# Substitutions in a minibinder against small ribosomal subunit protein uS11m

Target, small ribosomal subunit protein uS11m: MRWDGKVYEEVPIAHIKATYNNTHIQVVSFDNQPFSRTSCGTEGFQNAKKGTAIAAQTAAMAAAVKARMKGVLHVRVMVKGLGPGRKAAIKGLTMGGLEVISITDNTPVPHNGCRPRKARRLTSPKKIGQQQ

Starting binder: SVLESIRRALRQLRRAQREVAANMRRYFARLAAEGSGEISEEERNRQYRENRRNMYRMVARIARRRIAERLAAA

Structure prediction before any mutation:
Amino acid sequence: MRWDGKVYEEVPIAHIKATYNNTHIQVVSFDNQPFSRTSCGTEGFQNAKKGTAIAAQTAAMAAAVKARMKGVLHVRVMVKGLGPGRKAAIKGLTMGGLEVISITDNTPVPHNGCRPRKARRLTSPKKIGQQQ
Amino acid sequence: SVLESIRRALRQLRRAQREVAANMRRYFARLAAEGSGEISEEERNRQYRENRRNMYRMVARIARRRIAERLAAA
């Protein structure tokens, strides 16, 4: 199956990083050449407002418009994180004129996984890095 | 020229803005017609107005940045 004459693996990728406090969107080619990059901060949202769905949607619309100006029409979405802007960013990409052909969750798991701590299983009230 | 580069970027942006506005209208019209039930008509209209406002702000910001980039590249 082809999109703009490209096979699936050649379709540009929209990376969404939805943290609790912000949402970042970057559209790149299949070989990682950047087409656009936005965040809630670049769209003028500040402080707690960067962690909102409307801010993420606006940032995603901006990323999509910029990518469309460079000729991108279809994207694969790779989403990381569970912040409030996760679904809103995907919707914003569509509103901005990109066709989302697939959505993949790439939320990372901690190393090792679980790496030895100074040590391991040491339990302070502070949880290991997974909580950050 | 620098001026022609700026004019070209703004034409592209106006085309993109028209597409965003059309997509936004289709999305909210579909929600109204389907009566999804997850949000009220009042909330749907409020979200539409807020999204439209943010679209205009976004377009203005992109335009200003494109102009600045073209001038700096000259």

All structures and outcomes here are computed predictions, and none has been tested by experiment.

## Glu19Pro

In complex with the target, the Glu19Pro variant had a far lower predicted affinity than the starting design, which remained the parent (the best design so far). Glu19, in the binder's first helix, had formed a salt bridge with target Arg68, and the variant could not be placed reliably. Proline removes the charge and disrupts helical hydrogen bonding, and both effects may have contributed.

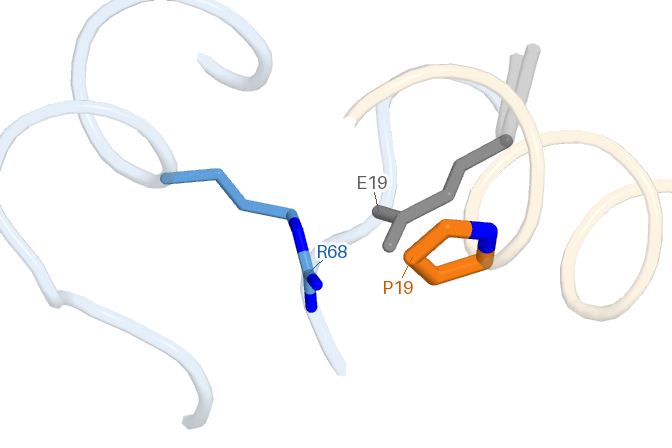
Glu19Pro beside target Arg68, with the old side chain in gray, the new one in orange and the target in blue. Here and below, any dashes link polar atoms that lie close in one sampled model; some don't hold up in repeat predictions, and the text doesn't count them.

## Leu13Lys

Leu13Lys made predicted binding much worse, and the parent was kept. Leu13, in the binder's first helix, had rested against target Met69, whereas the variant had no dependable binding mode. A charged lysine probably suited this hydrophobic contact poorly.

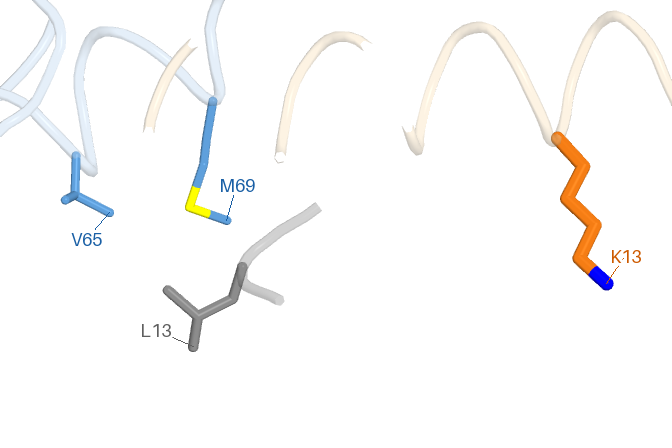
Leu13Lys laid onto the parent's pose, with target Val65 and Met69.

## Tyr27Phe

When the binder was modified by Tyr27Phe, its computed affinity fell. In the parent, this first-helix tyrosine lay against target Lys91 and Met95 and hydrogen-bonded to the lysine. Phenylalanine keeps the ring but lacks the hydroxyl, which suggests that the hydrogen bond mattered, although the variant's placement was uncertain. Tyrosine stayed.

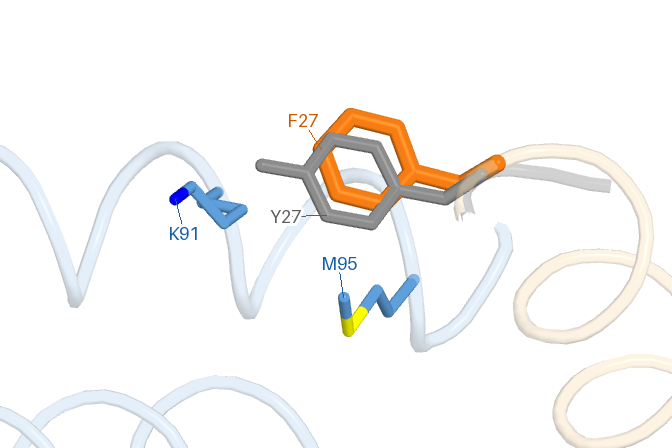
Tyr27Phe laid onto the parent's pose, with target Lys91 and Met95.

## Asn54Gly

According to the structural model, Asn54Gly decreased binding, so it was dropped. Asn54, in the binder's second helix, had sat against target Thr58, and no clear arrangement emerged for the variant. Glycine offers no side chain for that contact and tends to loosen helices, either of which could explain the loss.

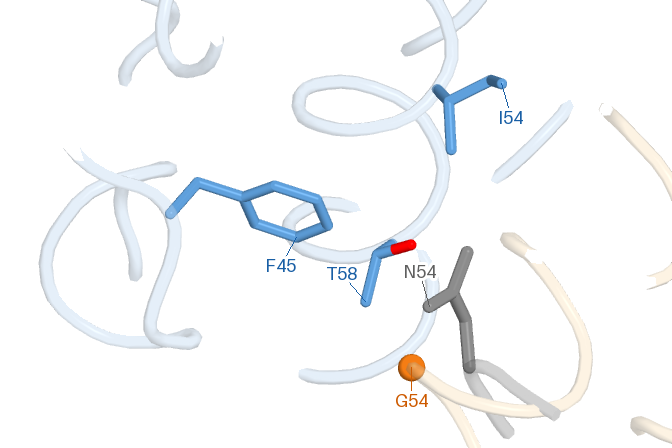
Asn54Gly with target Phe45, Ile54 and Thr58.

## Glu19Tyr/Ile62Tyr

Carrying Glu19Tyr/Ile62Tyr, the binder was predicted to bind worse than the parent, which was retained. Binder Glu19 had paired with target Arg68, while Ile62 in the second helix had nestled against target Ala62, Val65 and Lys66. The variant's contacts could not be read with confidence. Lost charge at one position or excess bulk at the other could have been responsible, and this round did not separate them.

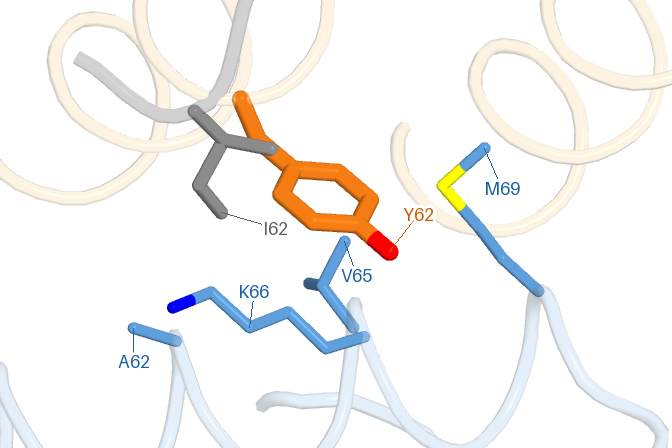
Ile62Tyr with target Ala62, Val65, Lys66 and Met69.

## Arg65Glu

In the modelled complex, Arg65Glu was a strongly affinity-enhancing substitution. Arg65, in the binder's second helix, had held a positive charge close to target Lys66, and glutamate formed a salt bridge with that lysine instead. Relief of the repulsion probably helped, perhaps along with the new attraction. This variant became the parent.

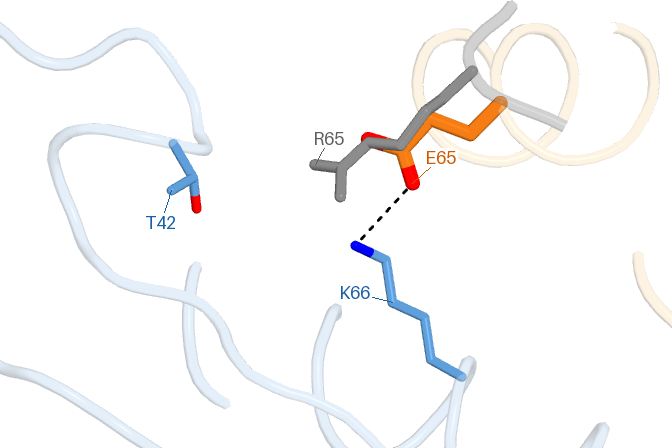
Arg65Glu with target Thr42 and Lys66.

## Asn51Leu

The predicted consequence of Asn51Leu was weaker binding, and it was not kept. Asn51, in the binder's second helix, had hydrogen-bonded to target Gln57. Leucine lay against target Ile54, Gln57 and Met61 but could not form that bond. The added nonpolar contact apparently failed to make up for a well-matched polar one.

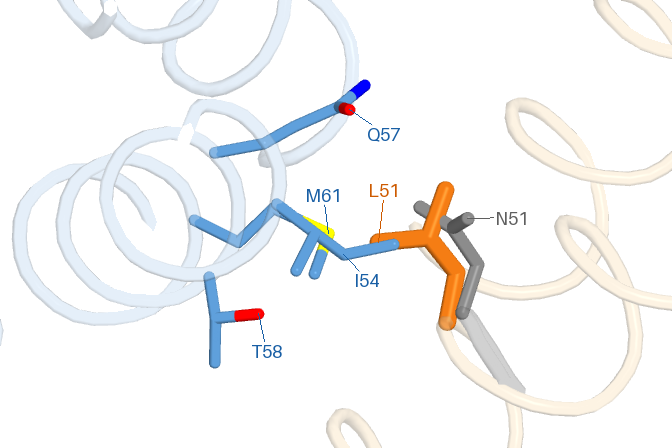
Asn51Leu with target Ile54, Gln57, Thr58 and Met61.

## Arg61Pro

With Arg61Pro introduced, the binder's expected affinity fell sharply, leaving the parent unchanged. Arg61 had leaned on target Glu43 from the second helix, and the variant found no convincing position on the target. Proline probably distorted the helix, in addition to removing a positive side chain beside an acidic one.

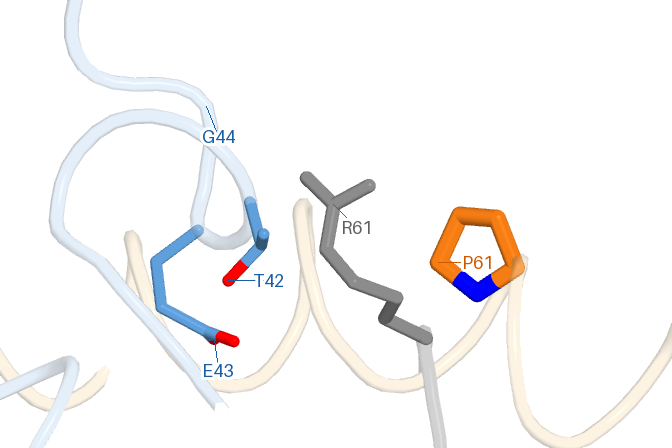
Arg61Pro laid onto the parent's pose, with target Thr42, Glu43 and Gly44.

## Asn23Met

In the model, Asn23Met greatly decreased binding and was set aside. In the parent's first helix, Asn23 hydrogen-bonded to the backbone of target Thr94 and Met95 and also pressed against Met95. The variant's geometry was unreliable, but a longer, nonpolar methionine would presumably leave those backbone groups without their partner.

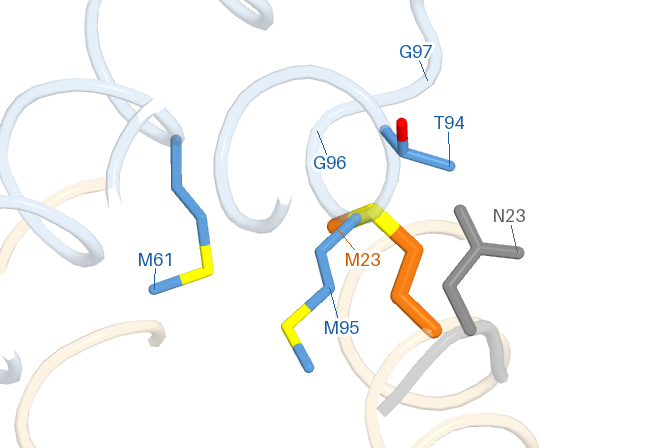
Asn23Met laid onto the parent's pose, with target Met61, Thr94, Met95, Gly96 and Gly97.

## Leu13Ile/Asn23Thr

With Leu13Ile/Asn23Thr, the binder was computed to bind far worse than the parent, and neither substitution was kept. Binder Leu13 had contacted target Met69, and binder Asn23 the backbone of target Thr94 and Met95. No trustworthy complex showed what replaced these contacts. Both new residues branch close to the backbone, which helices tolerate less well, and threonine may not reach as far as asparagine. Neither could be blamed alone.

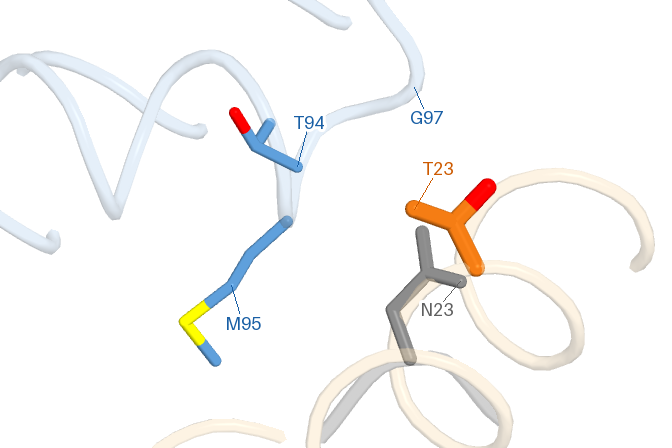
Asn23Thr with target Thr94, Met95 and Gly97.

## Met58Ile

For the predicted complex, Met58Ile was an affinity-reducing substitution, so methionine stayed. Met58, in the binder's second helix, had covered target Met61 and Ala62, and isoleucine kept these contacts while adding target Thr58. Nearby, binder Asn54 gained a hydrogen bond to target Thr58 and binder Arg57 gained one to the backbone of target Glu43, while binder Arg61 lost its contact with Glu43. These mixed changes did not readily explain the decline.

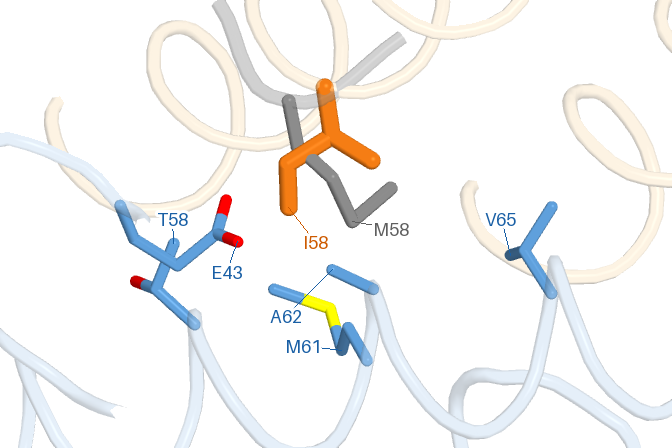
Met58Ile with target Glu43, Thr58, Met61, Ala62 and Val65.

## Glu19Asp/Asn51Arg

Glu19Asp/Asn51Arg left modelled binding much worse, and the parent stood. Binder Glu19 had bridged to target Arg68 and binder Asn51 had bonded to target Gln57, but the variant could not be positioned with any certainty. Aspartate keeps the charge with less reach, while arginine puts a long, charged side chain in place of a compact amide. Either or both may have caused the loss.

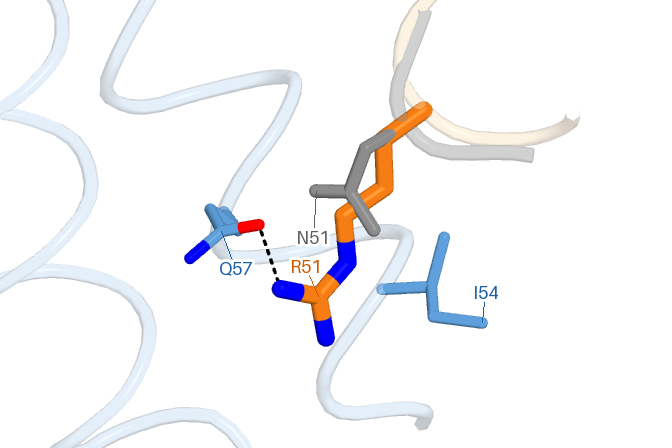
Asn51Arg with target Ile54 and Gln57.

## Asn54Tyr/Arg57Tyr

Once the binder was modified by Asn54Tyr/Arg57Tyr, its predicted affinity dropped steeply, and the pair was discarded. In the parent's second helix, Asn54 only grazed target Phe45, Ile54 and Thr58, and Arg57 had no consistent partner on the target. The variant lacked a well-defined binding mode. The large rings may have crowded the interface, though their separate effects were unknown.

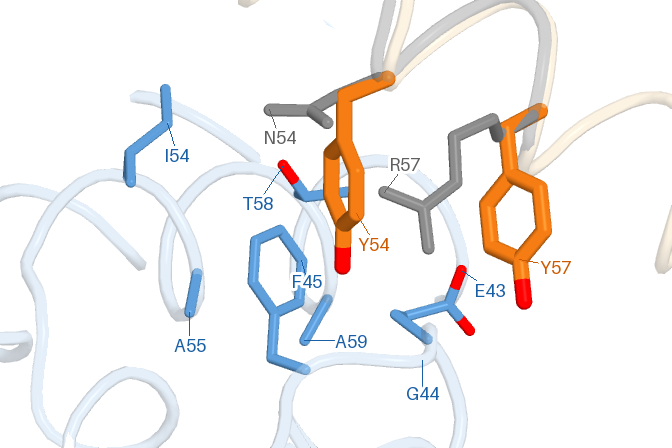
Asn54Tyr/Arg57Tyr laid onto the parent's pose, with target residues including Glu43, Phe45, Ile54 and Thr58.

## Arg61Glu

According to the prediction, Arg61Glu greatly decreased binding, and arginine was retained. Binder Arg61 had lain against target Glu43, so glutamate would bring like charges together, although the variant's placement was too uncertain to show this. Since helix-friendly glutamate fared badly as proline had, the arginine side chain itself probably mattered.

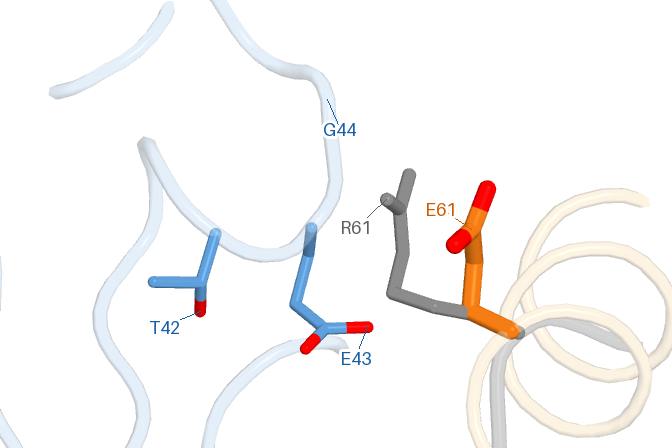
Arg61Glu with target Thr42, Glu43 and Gly44.

## Glu19Tyr

Carrying Glu19Tyr as its only new substitution, the binder was expected to bind worse than the parent. Tyrosine still lay against target Arg68, but the salt bridge was gone. Contact alone seemed a poor replacement for charge pairing, and the parent kept its glutamate.

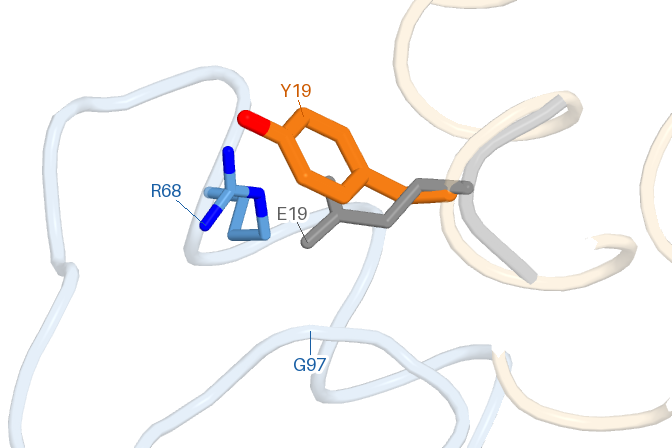
Glu19Tyr with target Arg68 and Gly97.

## Glu65His/Arg66Thr

In the computed complex, Glu65His/Arg66Thr enhanced affinity, and the variant became the parent. Both positions lie in the binder's second helix. His65 gave up the salt bridge to target Lys66 and made no lasting target contact, while Thr66 only brushed target Met69, against which Arg66 had rested. The contacts did not explain the gain, and neither substitution was tested alone. The result did suggest that the earlier gain at binder position 65 owed much to removing arginine.

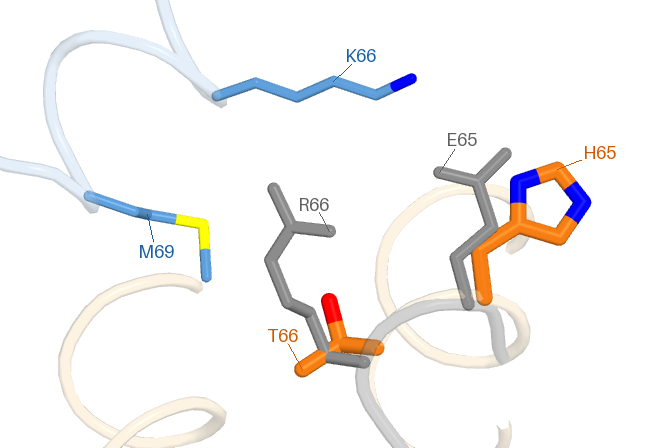
Glu65His/Arg66Thr with target Lys66 and Met69.

## Ala16Leu

The predicted effect of Ala16Leu was improved binding, and it was kept. Ala16, in the binder's first helix, had touched target Val65, and leucine extended that contact to target Arg68 and Met69. The larger hydrophobic side chain probably filled space that alanine had left open along this target helix.

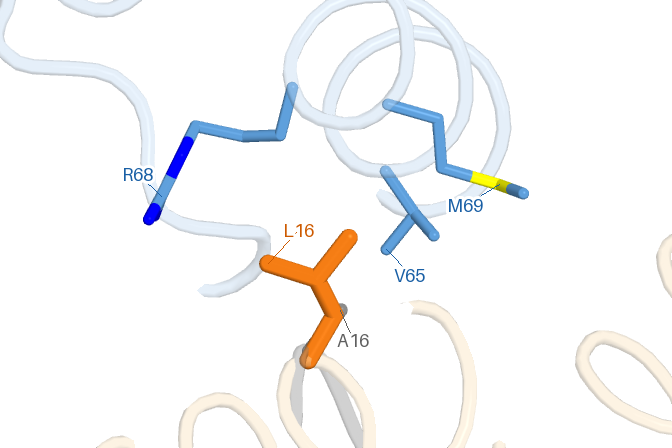
Ala16Leu with target Val65, Arg68 and Met69.

## Ala16Leu/Arg65His/Arg66Thr

The best design overall differed from the start by Ala16Leu/Arg65His/Arg66Thr. It ranked far above the start in predicted binding, and its interface was modelled with confidence.

Final binder: SVLESIRRALRQLRRLQREVAANMRRYFARLAAEGSGEISEEERNRQYRENRRNMYRMVARIARHTIAERLAAA

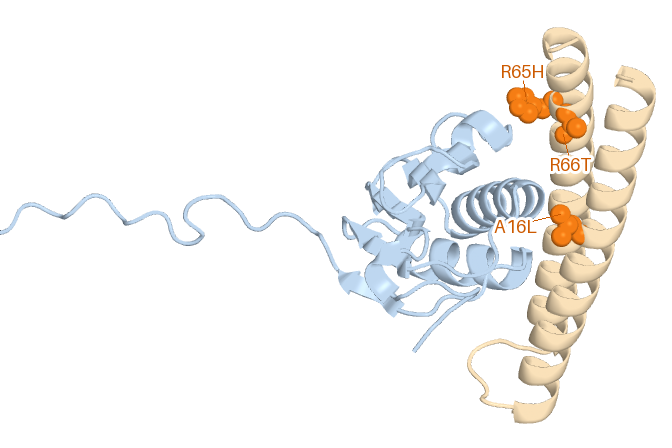
The final complex, with the target in pale blue, the binder in pale orange and the side chains of Ala16Leu/Arg65His/Arg66Thr as orange spheres.

## What the predictions favor

The predictions favor a binder that covers the target helix bearing Met61, Ala62, Val65 and Met69 with hydrophobic side chains, here binder Leu13, Leu16, Met24, Met58 and Ile62. Shape appears to matter too, since leucine outperformed alanine at position 16 and methionine outperformed isoleucine at 58.

Around that patch, they favor matched polar groups on the binder: Glu19 for target Arg68, Asn23 for the target backbone at Met95, Tyr27 for target Lys91, Asn51 for target Gln57 and Arg61 beside target Glu43. A modest side chain such as Asn54 suits the surface at target Thr58. Binder position 65, near target Lys66, does better without arginine but need not form a salt bridge.

They disfavor proline or glycine at the helical contact positions tested, charge at binder position 13, like charges facing target Glu43 or Lys66, paired bulky rings at binder positions 54 and 57, and trading the hydrogen bonds of binder positions 23, 27 and 51 for nonpolar contact.